# Designing a minibinder for a catfish CARD protein

The target is a CARD domain-containing protein from Siluroidei.

Target sequence: MDGEAHQDSEVKRGVQFLKKNRNELIDRIVAVKPIADELFLIIGSHKYEKILQAPTEYDQKRLLYDITEKGGTKSQYAFYKALIKHEKYLVEDLEEKLSK

Starting binder: SREVERMLLEIGDAAANSRRLRRRLAEGARAAIENNDGAVRETAEVILQLVLAGSARERRRARRRILRRVAGLSAQNRRNVILILLSLVRIIHQ

Every structure and binding effect described here is a computer prediction rather than a measurement.

## Trial 1: L86R

True or false: the L86R variant binds the target less tightly than the starting design does.

Prediction: False; binding is roughly equal. Binder position 86, in helix 5, makes no lasting contact with the target as either leucine or arginine, which probably explains why the added charge matters so little. The starting design remains the template, the best design so far, on which the next substitution is made.

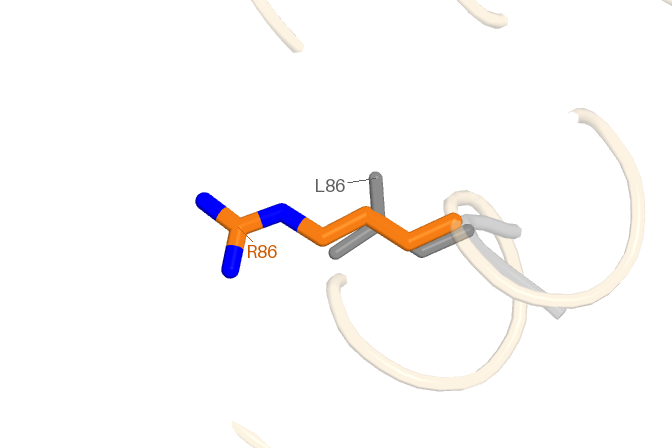
L86R, with no target residue near enough to draw; close-ups show the old side chain in gray, the new one in orange and target residues in blue. Here and below, any dashes link polar atoms that lie close in one sampled model; some don't hold up in repeat predictions, and the text doesn't count them.

## Trial 2: A32S

Does A32S render the binder less effective at binding the target?

Prediction: Yes, less effective. In binder helix 2, alanine and serine at 32 both just graze target L41, but with serine the neighboring binder A31 loses its contact with that leucine. A polar hydroxyl may be unwelcome at the edge of this hydrophobic contact. The template keeps A32.

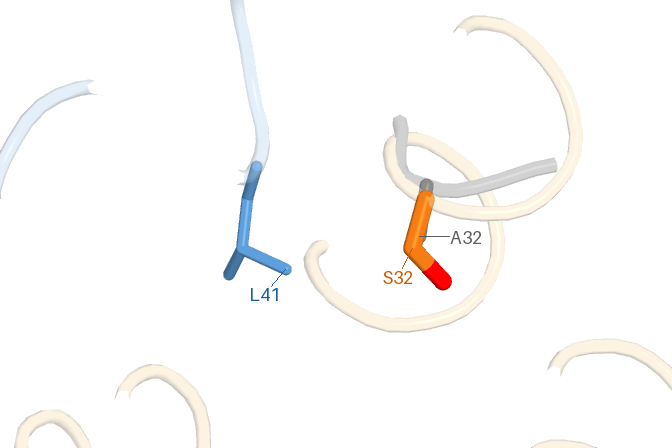
A32S beside target L41.

## Trial 3: N35Y

By your best estimate, does N35Y strengthen, weaken or preserve binding?

Prediction: It weakens binding. N35, in binder helix 2, hydrogen-bonds to the backbone of target L41 and I42 and rests against I42. Tyrosine keeps the I42 contact but forms neither bond, suggesting that a ring cannot replace the well-placed amide. N35 stays.

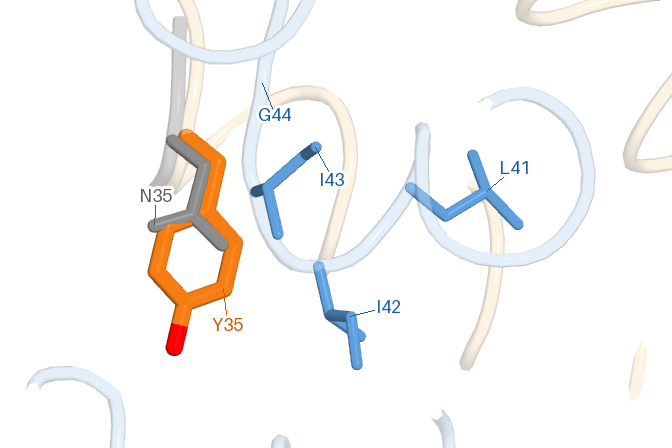
N35Y with target L41, I42, I43 and G44.

## Trial 4: L88W

Could L88W boost the binder's affinity for the target?

Prediction: No, it likely reduces binding sharply. L88, in binder helix 5, only brushes target L41. With tryptophan, the binder has no reliable placement on the target, so there are no new contacts to interpret. The large indole may simply not fit. The substitution is dropped.

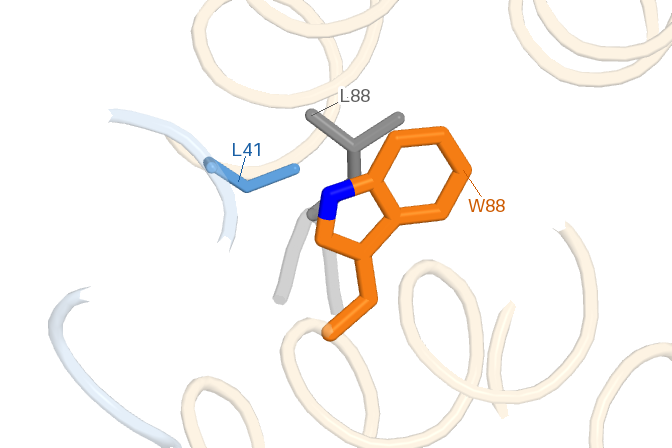
L88W near target L41.

## Trial 5: L88V

True or false: the L88V variant binds less tightly than the template does.

Prediction: True, it binds less tightly. Valine makes fuller contact with target L41 than leucine does, so the contacts do not explain the loss. Since larger and smaller side chains both fare worse, leucine may best suit the binder's own packing. L88 stays.

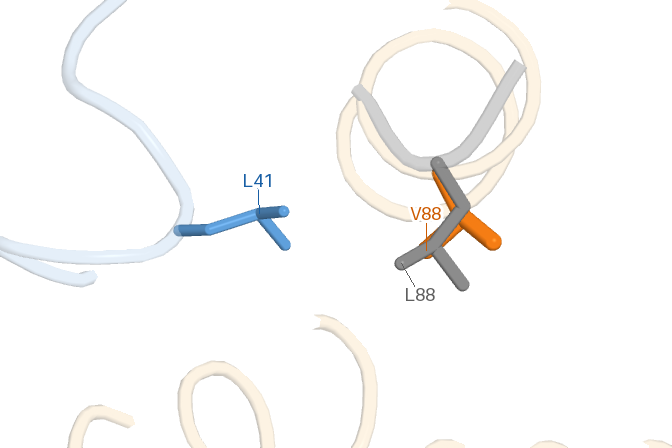
L88V near target L41.

## Trial 6: G28Y

Does G28Y make the binder less effective?

Prediction: Yes, far less effective. G28, in binder helix 2, lies just within reach of target L41, and the tyrosine variant yields no dependable model of the complex. Glycine has no side chain, so a ring here may take up space needed for a close approach. The template keeps G28.

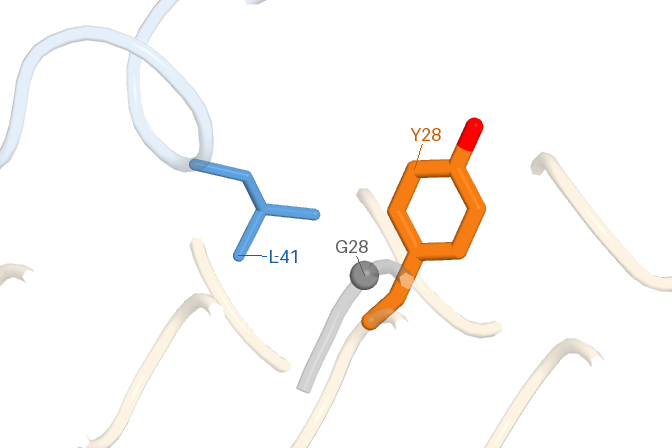
G28Y next to target L41.

## Trial 7: A31L

Would you expect A31L to strengthen, weaken or preserve binding?

Prediction: It strengthens binding. Both residues at this helix 2 position lie against target L41, but leucine offers more nonpolar surface and probably covers it better. The gain comes even though binder I84 loses contact with L41. A31L enters the template.

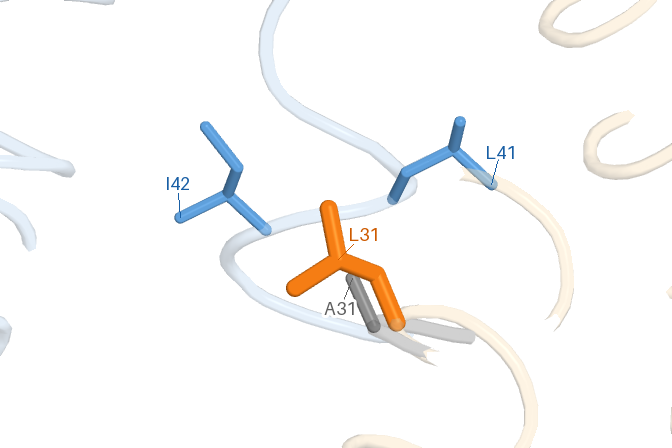
A31L with target L41 and I42.

## Trial 8: A32Q

Could A32Q raise affinity for the target?

Prediction: No, it likely lowers affinity greatly. Binder A32 makes only glancing contact with target L41, and glutamine leaves the binding arrangement uncertain. Together with A32S, this suggests that the position needs a small, nonpolar side chain. A32 stays.

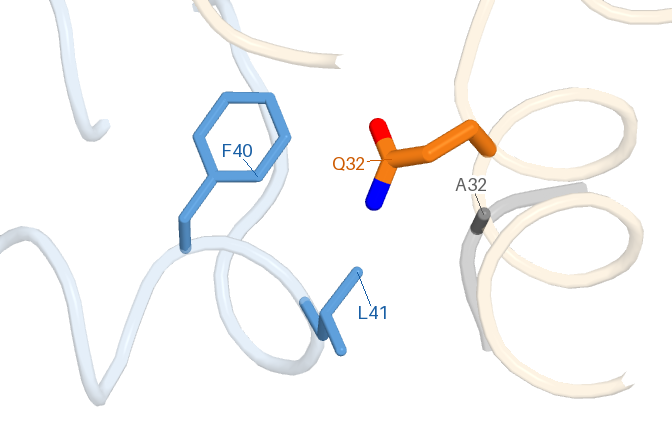
A32Q with target F40 and L41.

## Trial 9: N80Y

True or false: the N80Y variant binds less tightly than the template does.

Prediction: False; it binds more tightly. N80, in binder helix 5, contacts target F40 and S45. Tyrosine keeps both, reaches target Y48 and E49, and hydrogen-bonds to E49. A ring with a polar tip seems well matched to this mix of aromatic and acidic residues.

Other contacts appear too: binder L83 meets target D37, binder I84 regains target L41, and binder R90 touches target E38. N80Y joins A31L in the template.

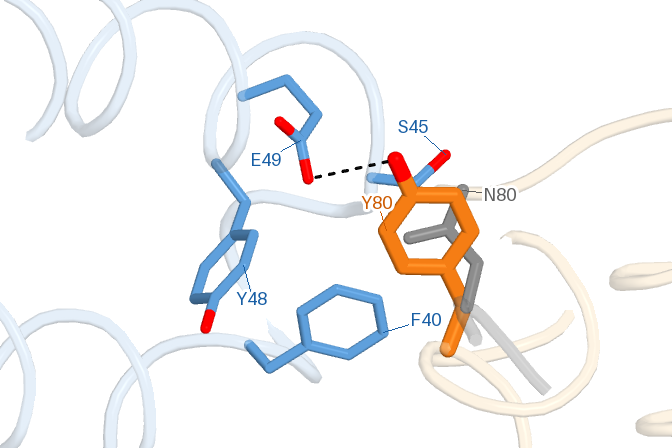
N80Y with target F40, S45, Y48 and E49.

## Trial 10: N35D

Does N35D leave the binder less effective at binding?

Prediction: Yes, much less effective. Aspartate loses the hydrogen bonds to the backbone of target L41 and I42 and only skims those residues, G44 and S45. Binder L31 and I84 also lose target L41, and binder R90 loses a hydrogen bond to the backbone of target D37.

Aspartate resembles asparagine in size but cannot donate hydrogen bonds to backbone carbonyls. As with N35Y, the missing amide is the likely problem, perhaps worsened here by negative charge. N35 is retained.

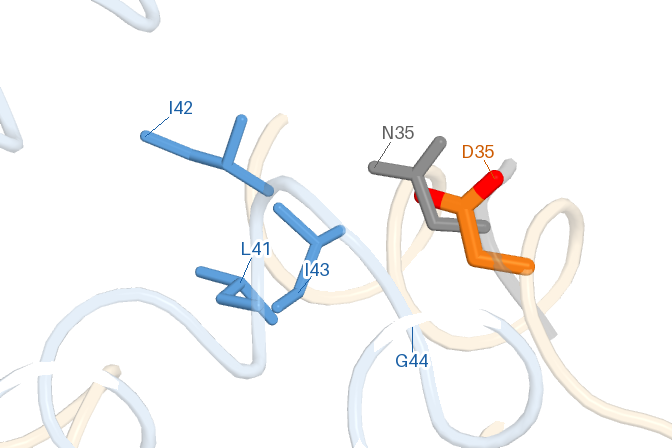
N35D with target L41, I42, I43 and G44.

## Trial 11: S87F

What is your estimate: does S87F strengthen, weaken or preserve binding?

Prediction: It weakens binding greatly. At this helix 5 position, serine and phenylalanine both contact target L41, so the ring gains no new partner. Binder R90 loses its bond to the backbone of target D37, and binder R79 comes near target K33, another positive charge. The bulky ring may shift the binder unfavorably. The template keeps S87.

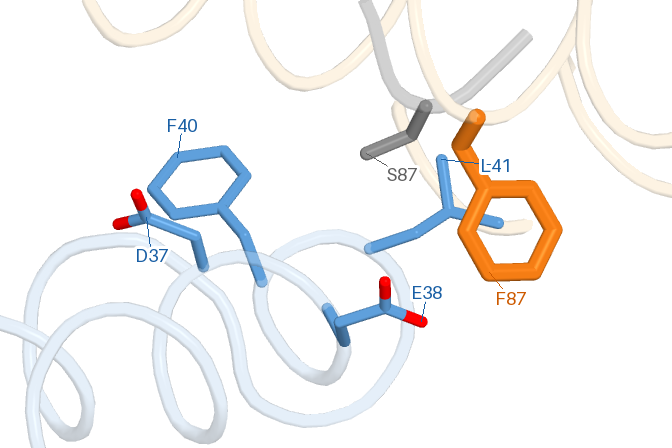
S87F with target D37, E38, F40 and L41.

## Trial 12: Y80H

Could Y80H boost affinity for the target?

Prediction: No, binding likely stays about level. Histidine gives up target Y48 but keeps the contacts with F40, S45 and E49, including the hydrogen bond to E49. Binder D37 also comes to rest against target H46. Either polar ring appears to serve here, and the template keeps Y80.

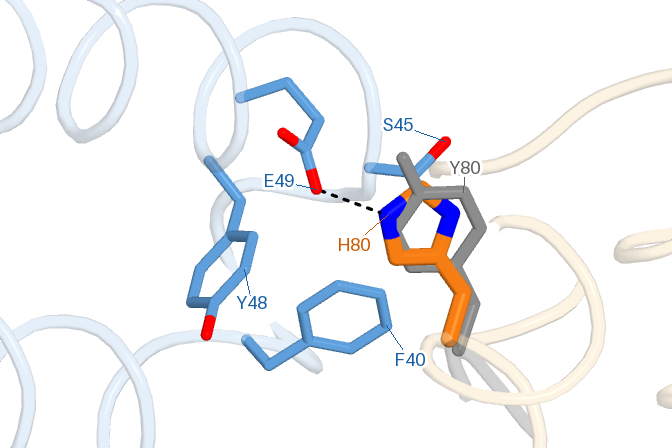
Y80H with target F40, S45, Y48 and E49.

## Trial 13: R90F

True or false: the R90F variant binds less tightly than the template does.

Prediction: True, it binds less tightly. R90, in binder helix 5, hydrogen-bonds to the backbone of target D37 and leans on target E38, though it lies near the similarly charged target K85. Phenylalanine makes only faint contact with E38 and K85, and binder L31 loses target L41. A large hydrophobic ring may suit this charged patch poorly. R90 stays.

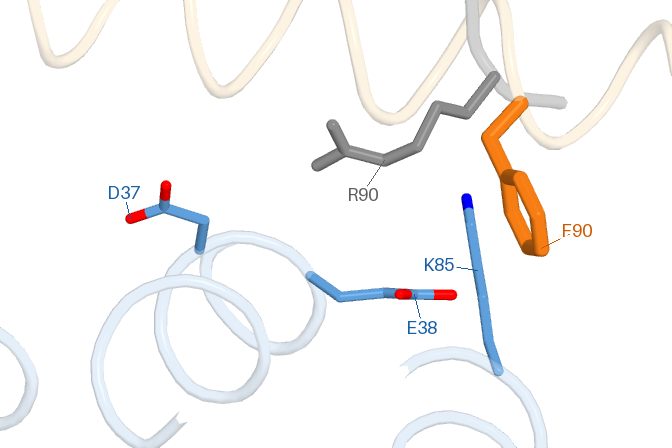
R90F with target D37, E38 and K85.

## Trial 14: R90S

Does R90S make the binder less effective?

Prediction: No; about equally effective. Serine gives up the contacts with target D37 and E38 and merely grazes target K85. Relief from repulsion by K85 may offset those losses. This suggests that the cost of R90F comes from adding the ring more than from removing arginine. The template keeps R90.

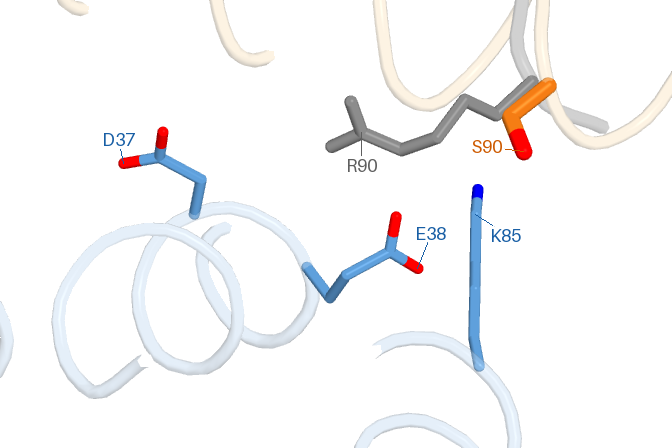
R90S with target D37, E38 and K85.

## Trial 15: S87N

By your best estimate, does S87N strengthen, weaken or preserve binding?

Prediction: It strengthens binding. Asparagine keeps serine's contact with target L41, adds one with target E38, and hydrogen-bonds to the backbone of target D37, while binder R90 gives up its own bond to that backbone. Unlike phenylalanine, the modest polar amide seems to fit where the hydrophobic patch meets acidic residues. S87N enters the template.

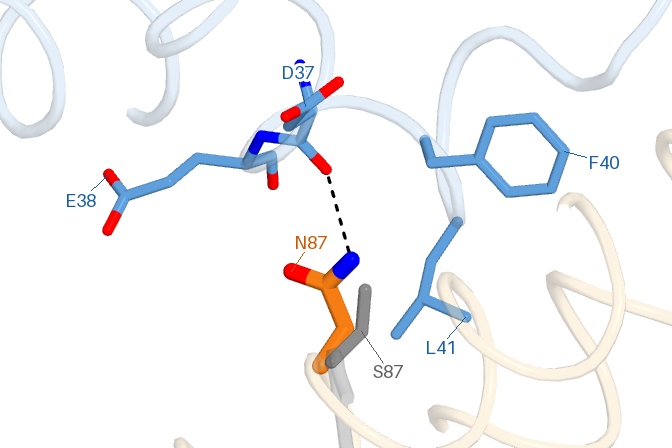
S87N with target D37, E38, F40 and L41.

## Trial 16: N36Y

Could N36Y increase affinity for the target?

Prediction: No, it likely reduces binding substantially. N36, in a binder loop, hydrogen-bonds to both the backbone and side chain of target S45. Tyrosine bonds to the backbone of target F40 instead and lies against F40, G44 and S45.

Binder D37 loses a hydrogen bond to target H46, and binder Y80 loses target Y48, although binder R90 is no longer close to target K85. The added surface apparently cannot make up for the disrupted polar network. N36 stays.

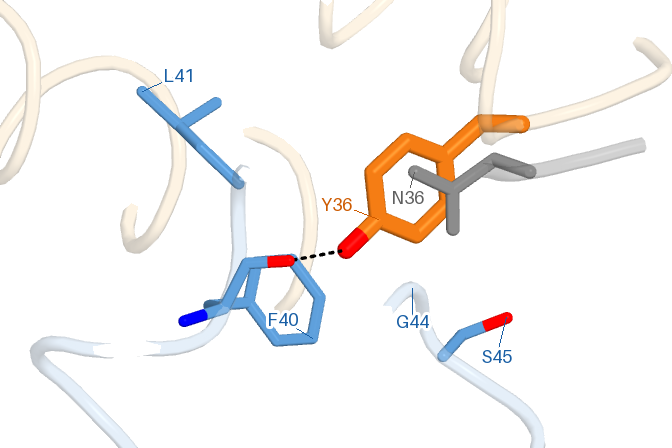
N36Y with target F40, L41, G44 and S45.

## The resulting design

The best design carries A31L, N80Y and S87N. It is predicted to bind far better than the starting design, and its interface is modelled with confidence.

Final binder: SREVERMLLEIGDAAANSRRLRRRLAEGARLAIENNDGAVRETAEVILQLVLAGSARERRRARRRILRRVAGLSAQNRRYVILILLNLVRIIHQ

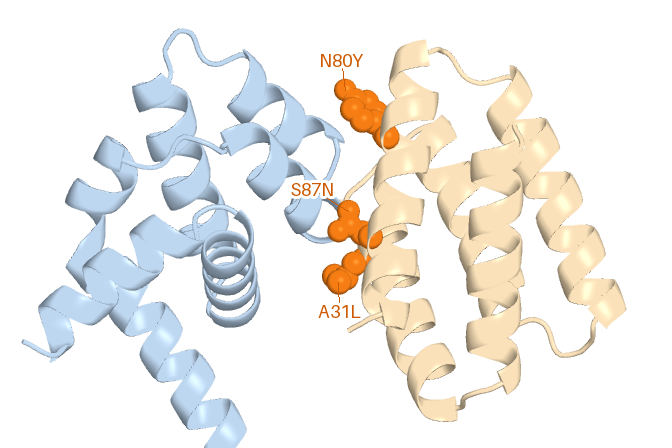
The whole final complex, with the target in pale blue, the binder in pale orange and the side chains that differ from the start as orange spheres.

## What this target wants from a binder

The predictions favor hydrophobic cover for target F40 and L41: binder L31 and I84 against L41, and L83 and I84 against F40. At binder position 80, they favor a polar ring, tyrosine or histidine, that contacts F40 and hydrogen-bonds to target E49.

Around this center, they favor asparagines that hydrogen-bond to the target backbone: binder N35 to L41 and I42, N36 to S45, and N87 to D37. Binder D37 adds a bond to target H46. Binder R90 forms a salt bridge with target E38 in the final model, though serine scores as a near equal in the earlier template, and binder position 86 tolerates arginine.

The predictions argue against the large aromatic residues tried at binder positions 28, 35, 36, 87, 88 and 90, and against negative charge at 35. Beside target L41, they favor keeping glycine at binder position 28, alanine at 32 and leucine at 88.